The target is the ribonuclease P protein component from Ilumatobacteraceae.

Target sequence: MIWRIRERDAFARLAREGSRIRTSSLWCTYLPDPGAEPPRLAFAIGRAVGPAVTRNRVRRRLRALLSTGVEPPPGWYLIGARPGVTELTFDQLRVELIALLAKIPSNSRTR

Starting minibinder sequence: MTEEERERLEEYKLRVFEEGSERIGAEIEAELAEFRREHPGASAEEEERLWDRLLDEKMDALADVQEELARQQ

Co-folded model of the target and the binder:
């Protein structure tokens, strides 16, 4: 489970106040929050990406990358995919995810 | 409101958020497809600017829904 059910207004705040970044195949809306450690992630991967098998594959690959050291700072993250994401190899997806997360300002990190 | 009722409302808000966020990509692609038909000479840069505006609009719409759900508690 990526989101905690009892965190009031987190969804509205992320959608209203979140910052937006993108690469050619990925996008993200995020909200820095020192209280959201470890980072809370959700995926916006719907039918524009493909059938259910394809969407589940994309989600699995993203989760694997995020669990293996490609992790954003504390905060709330909605990560979406653009249709071209299905043509990427795992290494290409890793490069794109790293490039996406590098767009998050490092001085917004919590302490 | 009981703790069980509160938990059900939060689960509902999560489901609405997930479903809404999953629709964003298809909605953007549909509007881009219409834009391309109406503007066949548009540059890649014009399409990416439209894409950015559409994401902003979709996120604002998602926020409107979530804010309304919070008010109905």

Each effect reported here rests on structure prediction, so structures and outcomes alike are computed, not measured.

## Trial 1

E3M with M59V was computed to be strongly unfavorable, and the starting design remained the current lead. The variant could not be placed reliably on the target. Binder E3 had made no lasting contact, whereas M59, in helix 2, had lain against target A15, R20, W27, T29 and L78. A short, branched valine probably could not span that surface, although it was not tested alone.

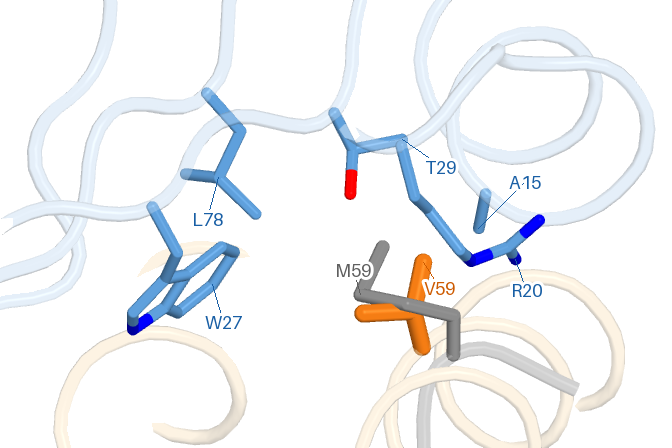
M59V near target A15, W27 and L78, with the variant overlaid on the earlier pose (old side chain gray, new orange, target residues blue). Each close-up shows one of several predicted models, with close polar atoms joined by dashes; the text goes by what most predictions agree on, which may be fewer bonds.

## Trial 2

Together, E7N, S21Q, E22D and A26L were computed to be very unfavorable. Binder N7 gained a hydrogen bond to target R6, but Q21 traded target L78 for W27, and D22 lost the salt bridge to target R59, meeting G46 and the R47 backbone instead. Binder M59 also left target T29 and L78, which suggested a disturbed central patch.

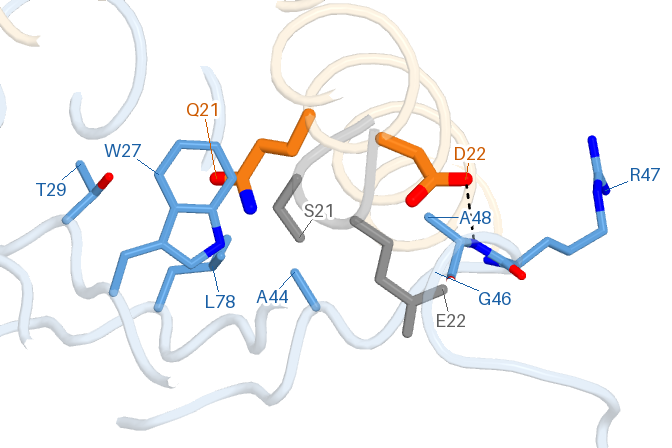
E22D and S21Q near target W27, G46, R47 and L78, with the old binder overlaid on the new pose.

## Trial 3

L55Y and E67M were computed to be unfavorable. Binder Y55 kept the leucine's contacts with target R20 and W27 and added a hydrogen bond to T29. M67 gave up a salt bridge to target R16 for contact with D9 and A12. The binder shifted, and its E48 and W51 lost target R82, losses that may have outweighed the gains.

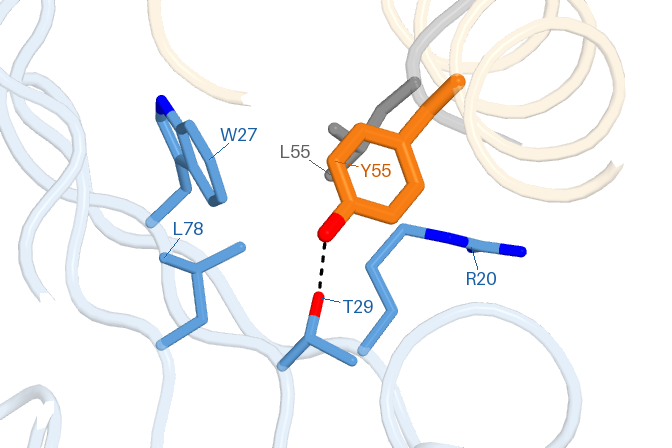
L55Y beside target R20, W27, T29 and L78.

## Trial 4

The pair L14I and F17Y was computed to be strongly unfavorable, leaving no dependable model of the complex. In helix 1, both original residues had touched target F11, and F17 had also reached L78. A hydroxyl on that greasy surface, or isoleucine's branching near the backbone, may have spoiled the fit.

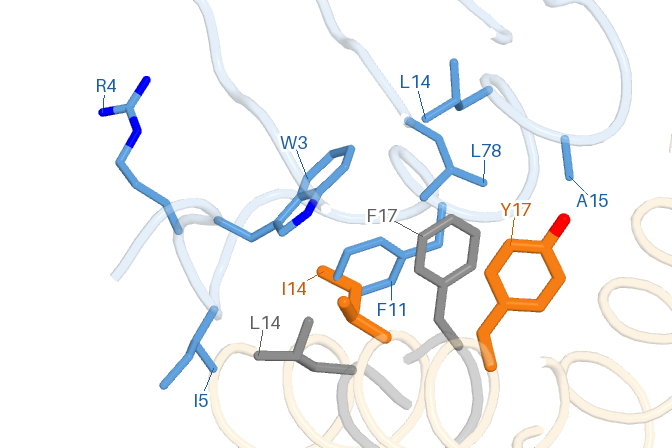
F17Y and L14I near target F11 and L78, with the variant overlaid on the earlier pose.

## Trial 5

S21E combined with E67Q was computed to be highly unfavorable. The binder settled in a different orientation. Its E21 still touched target L78, reached A15 and paired with R20, while Q67, formerly a glutamate paired with target R16, now grazed the distant region around P83. Moving an acid from one helix to the other may have encouraged the rearrangement.

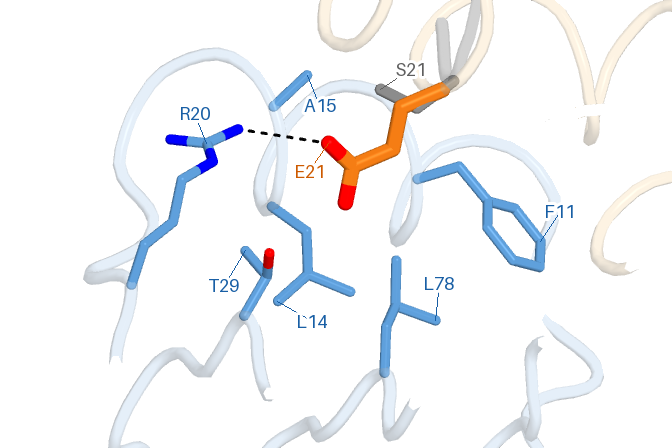
S21E near target A15, R20 and L78, with the old binder overlaid on the new pose.

## Trial 6

G25M, W51Q, A63M and E67W were computed to be very unfavorable as a set. The binding mode changed: binder Q51 went from target R22, W27 and R82 to R6, M63 from A15 and R16 to W27 and A44, and W67 from R16 to A48. Binder M25 met target R8 and F11. With so much displaced, no single cause stood out.

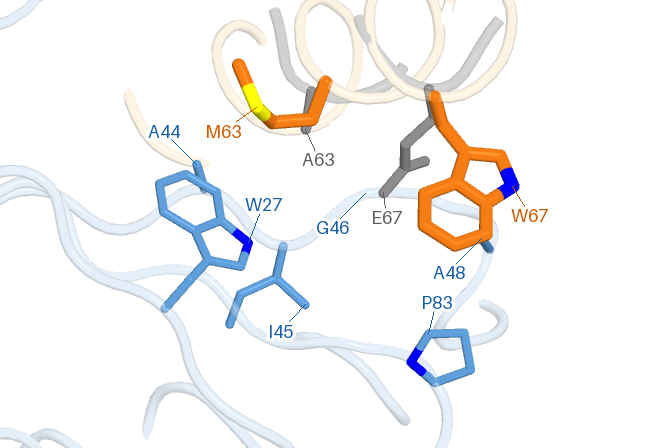
A63M and E67W near target W27, A44 and A48, with the old binder overlaid on the new pose.

## Trial 7

L14E with E22D was computed to be about neutral, and the current lead was kept. Binder E14 still rested against target F11. The shorter D22 lost the salt bridge to target R59 but hydrogen-bonded to the I45 backbone. Neither the leucine nor that salt bridge appeared essential, unless the substitutions offset each other.

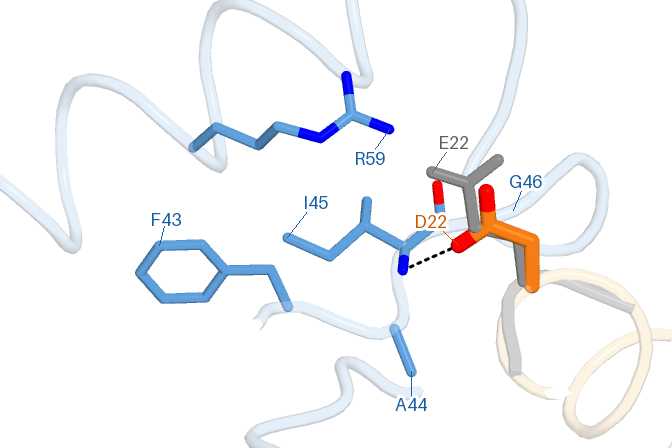
E22D beside target A44, I45 and R59.

## Trial 8

When E22D was joined by Q66P, the result was computed to be strongly unfavorable. No credible complex emerged. Binder Q66 had sat against target F11 and A12, and proline, which lacks a backbone NH, tends to break helices. Since D22 had been tolerated in trial 7, the proline was the likelier cause.

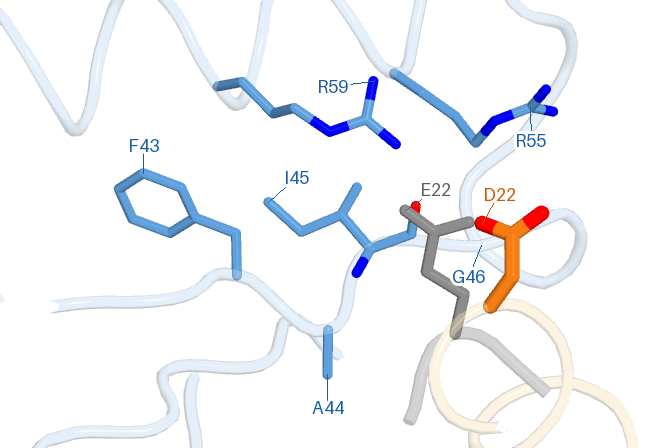
E22D near target A44, I45 and R59, with the variant overlaid on the earlier pose.

## Trial 9

E7L, K13D, D56H and Q66I were computed to be markedly unfavorable. Binder D13 formed a salt bridge with target R8, I66 kept F11 and A12 while adding R8, and L7 stayed clear of the target. However, binder H56 lost the salt bridge to target R20, E48 lost R82 and M59 left T29. These mixed changes did not clearly account for so large a drop.

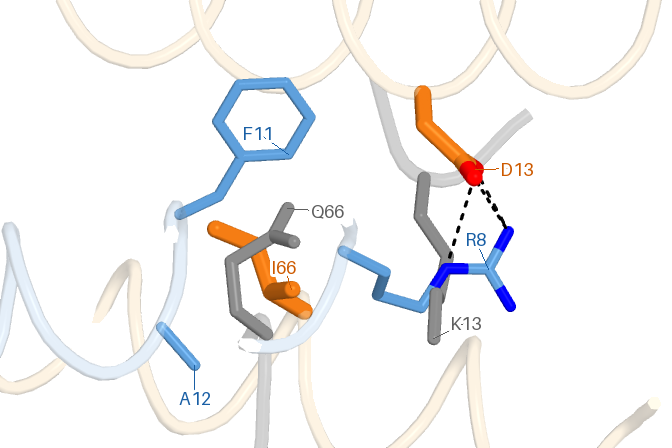
Q66I and K13D beside target R8, F11 and A12.

## Trial 10

The substitutions E48R and A70G were computed to be very unfavorable. Binder E48 had formed salt bridges with target R22 and R82, and R48 instead put a positive charge next to R22. Repulsion was a plausible cause, though G70 also lost a faint contact with target D9 and may have loosened the helix end.

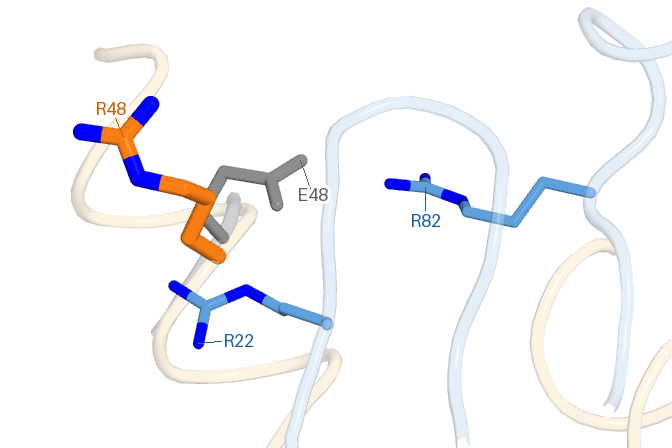
E48R beside target R22 and R82.

## Trial 11

A variant carrying E10D, E22S, D56W and D60E was computed to be strongly unfavorable. Binder E60 preserved the salt bridge to target R16, but S22 lost R59 and only skimmed F43 through R47. W56 leaned on target R20 without pairing with its charge, and D10 drifted out of contact. The loss of polar partners for two target arginines may have added up.

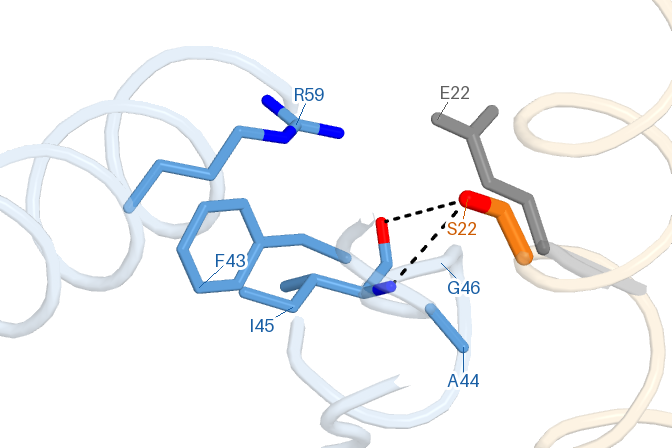
E22S beside target A44, I45 and R59.

## Trial 12

E48W with W51H was computed to be highly unfavorable, and the binder's position became uncertain. Binder E48 had paired with target R22 and R82, while W51 had lain against both and against W27. Removing the acid while making the ring smaller and more polar probably left this patch poorly matched.

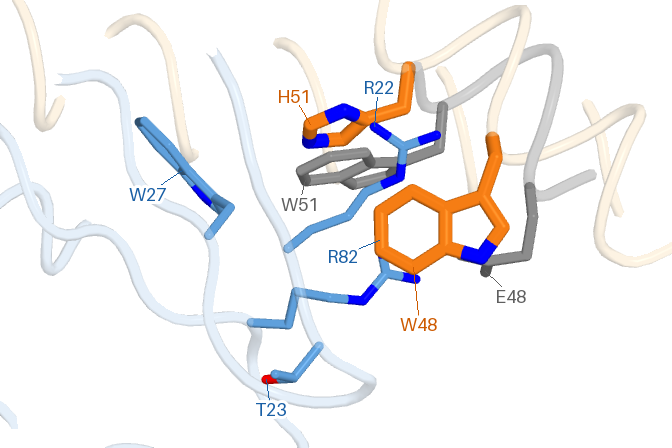
W51H and E48W beside target R22, W27 and R82.

## Trial 13

In combination, E11F, L14M, E22Q and G25Q were computed to be very unfavorable. There was no trustworthy complex to inspect. Binder E11 had been free of the target, L14 had touched target F11, E22 had paired with R59, and G25 had brushed A48. Removing two acids opposite an arginine-rich target, or crowding the glycine's place, could have contributed.

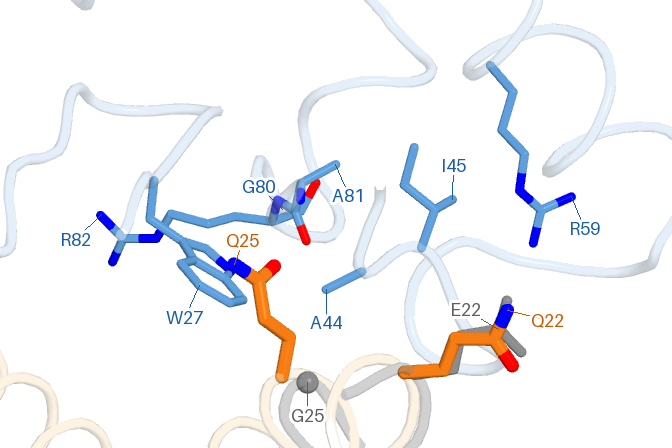
E22Q and G25Q near target A44, I45 and R59, with the variant overlaid on the earlier pose.

## Trial 14

S21A and D52Y were computed to be strongly unfavorable. Again the binder found no well-defined placement. Its S21 had touched target L78, and D52 had formed a salt bridge with target R22. The substitutions removed a hydroxyl and exchanged an acid for a bulky ring, but the earlier contacts did not reveal which mattered.

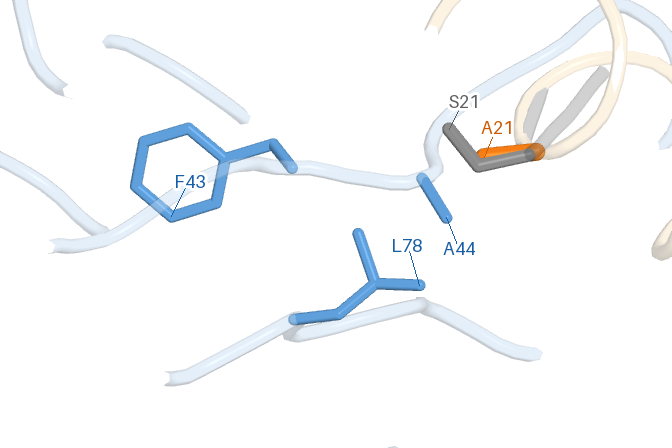
S21A near target F43, A44 and L78, with the variant overlaid on the earlier pose.

## Trial 15

E10I, W51F, D56N and Q66M were computed to be favorable, and all were carried into the current lead. Binder F51 retained target R22, W27 and R82, N56 replaced the salt bridge to R20 with a hydrogen bond, and M66 offered F11 and A12 a less polar neighbor. I10 settled against target E7.

Elsewhere, binder F17 gained target L14 and A42, and K13 bonded to the R8 backbone, while E48 lost R82 and M59 lost R20 and T29. Closer nonpolar contact around target F11 may have helped, but no substitution was isolated, and F17 had made the same gains in trials 3 and 9.

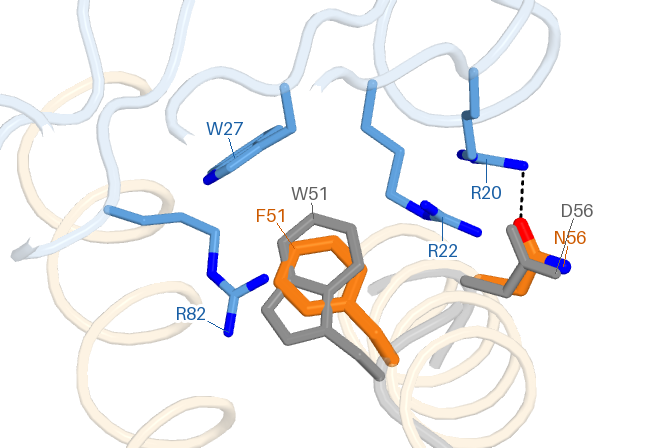
W51F and D56N beside target R20, R22, W27 and R82.

## Trial 16

Against the current lead, S21R, E22P, A63G and E67D were computed to be very unfavorable. The complex could not be modelled with confidence. Binder S21 and E22 had sat against target A44, with E22 paired to R59, while A63 and E67 had met R16. Proline and glycine probably weakened the helices, and arginine may have been too large for the serine's site.

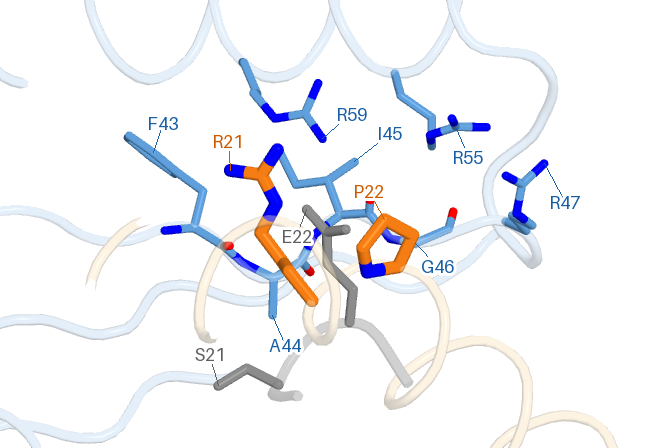
E22P and S21R near target A44, I45 and R59, with the variant overlaid on the earlier pose.

## Trial 17

F17A with E18A was computed to be strongly unfavorable. Binder A17 kept target F11 but lost L14, A42 and L78. A18 lost both target A42 and a hydrogen bond to the F43 backbone, and binder K13 and L14 slipped off target F11. New contacts with target W3, I5 and W27 apparently could not replace this anchor.

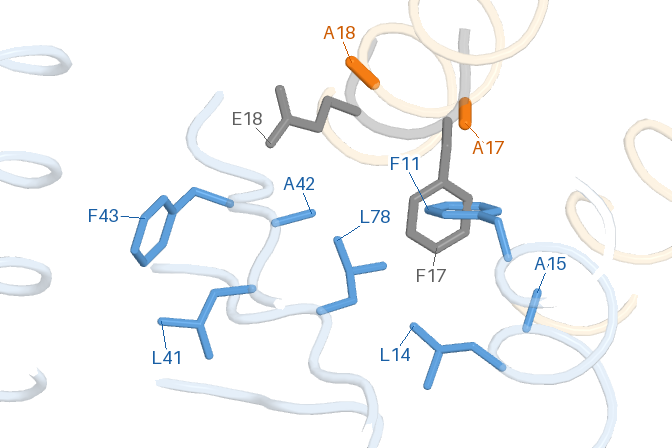
F17A and E18A beside target F11, L14, A42, F43 and L78.

## Trial 18

D52R and M66L were computed to be markedly unfavorable. Binder L66 kept target F11 and A12, but R52 lost the salt bridge to target R22 and made no lasting contact. Binder E18 also came away from target A42 and F43. The charge reversal near R22 was the more obvious suspect, though it was not tested separately.

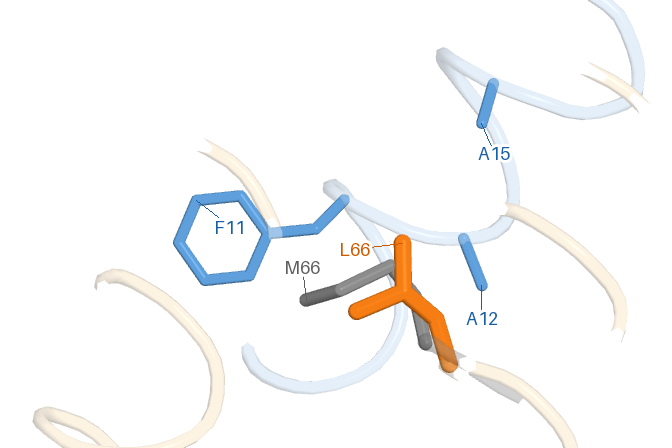
M66L beside target F11, A12 and A15.

## Trial 19

K13M with D52F was computed to be favorable, and both substitutions entered the current lead. Binder M13 exchanged a hydrogen bond to the target R8 backbone for side-chain contact with R8, kept F11, and removed a positive charge from a basic neighborhood. F52 gave up the R22 salt bridge to lie along target R20, I21 and R22, where a ring could suit the arginines' flat ends and nonpolar stems.

Binder E11 also gained salt bridges to target R4 and R6, while S21 left A44 and E48 left R22. The benefit could not be assigned to either substitution alone.

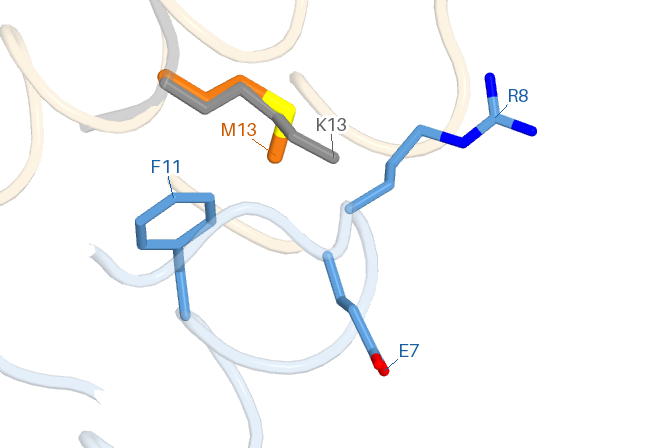
K13M beside target E7, R8 and F11.

## Final design

The best design overall carried E10I, K13M, W51F, D52F, D56N and Q66M. It was computed to be much more favorable than the start, with a confidently predicted interface.

Final sequence: MTEEERERLIEYMLRVFEEGSERIGAEIEAELAEFRREHPGASAEEEERLFFRLLNEKMDALADVMEELARQQ

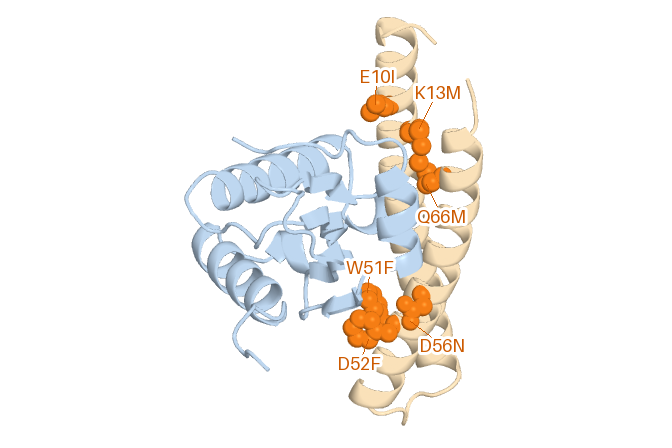
The final complex, with the target pale blue, the binder pale orange and side chains that differ from the start as orange spheres.

## What the target wants

The predictions favor a nonpolar center surrounded by partners for the target's arginines, although all substitutions were tested in groups. Around target F11, A15 and L78, they favor phenylalanine at binder 17, methionines at 13, 59 and 66, and small residues at 21 and 63. Along target R20, R22 and W27, they favor phenylalanines at binder 51 and 52, leucine at 55 and asparagine at 56. Not every arginine needed an acid, but not every ring served either: tyrosine at 52 came in a strongly unfavorable pair.

The favored design also used binder E11 against target R4 and R6, E18 at the F43 backbone, E22 against R59, E29 against R82, and D60, D64 and E67 around R16. Binder positions 14 and 22 showed some latitude, accepting glutamate and aspartate together.

The predictions disfavor variants that put arginine at binder 48 or 52 near target R22, shortened F17 and E18 or M59, replaced E67, enlarged S21, or placed proline within either helix. An added salt bridge or hydrogen bond was not enough when the binder lost its established contacts elsewhere.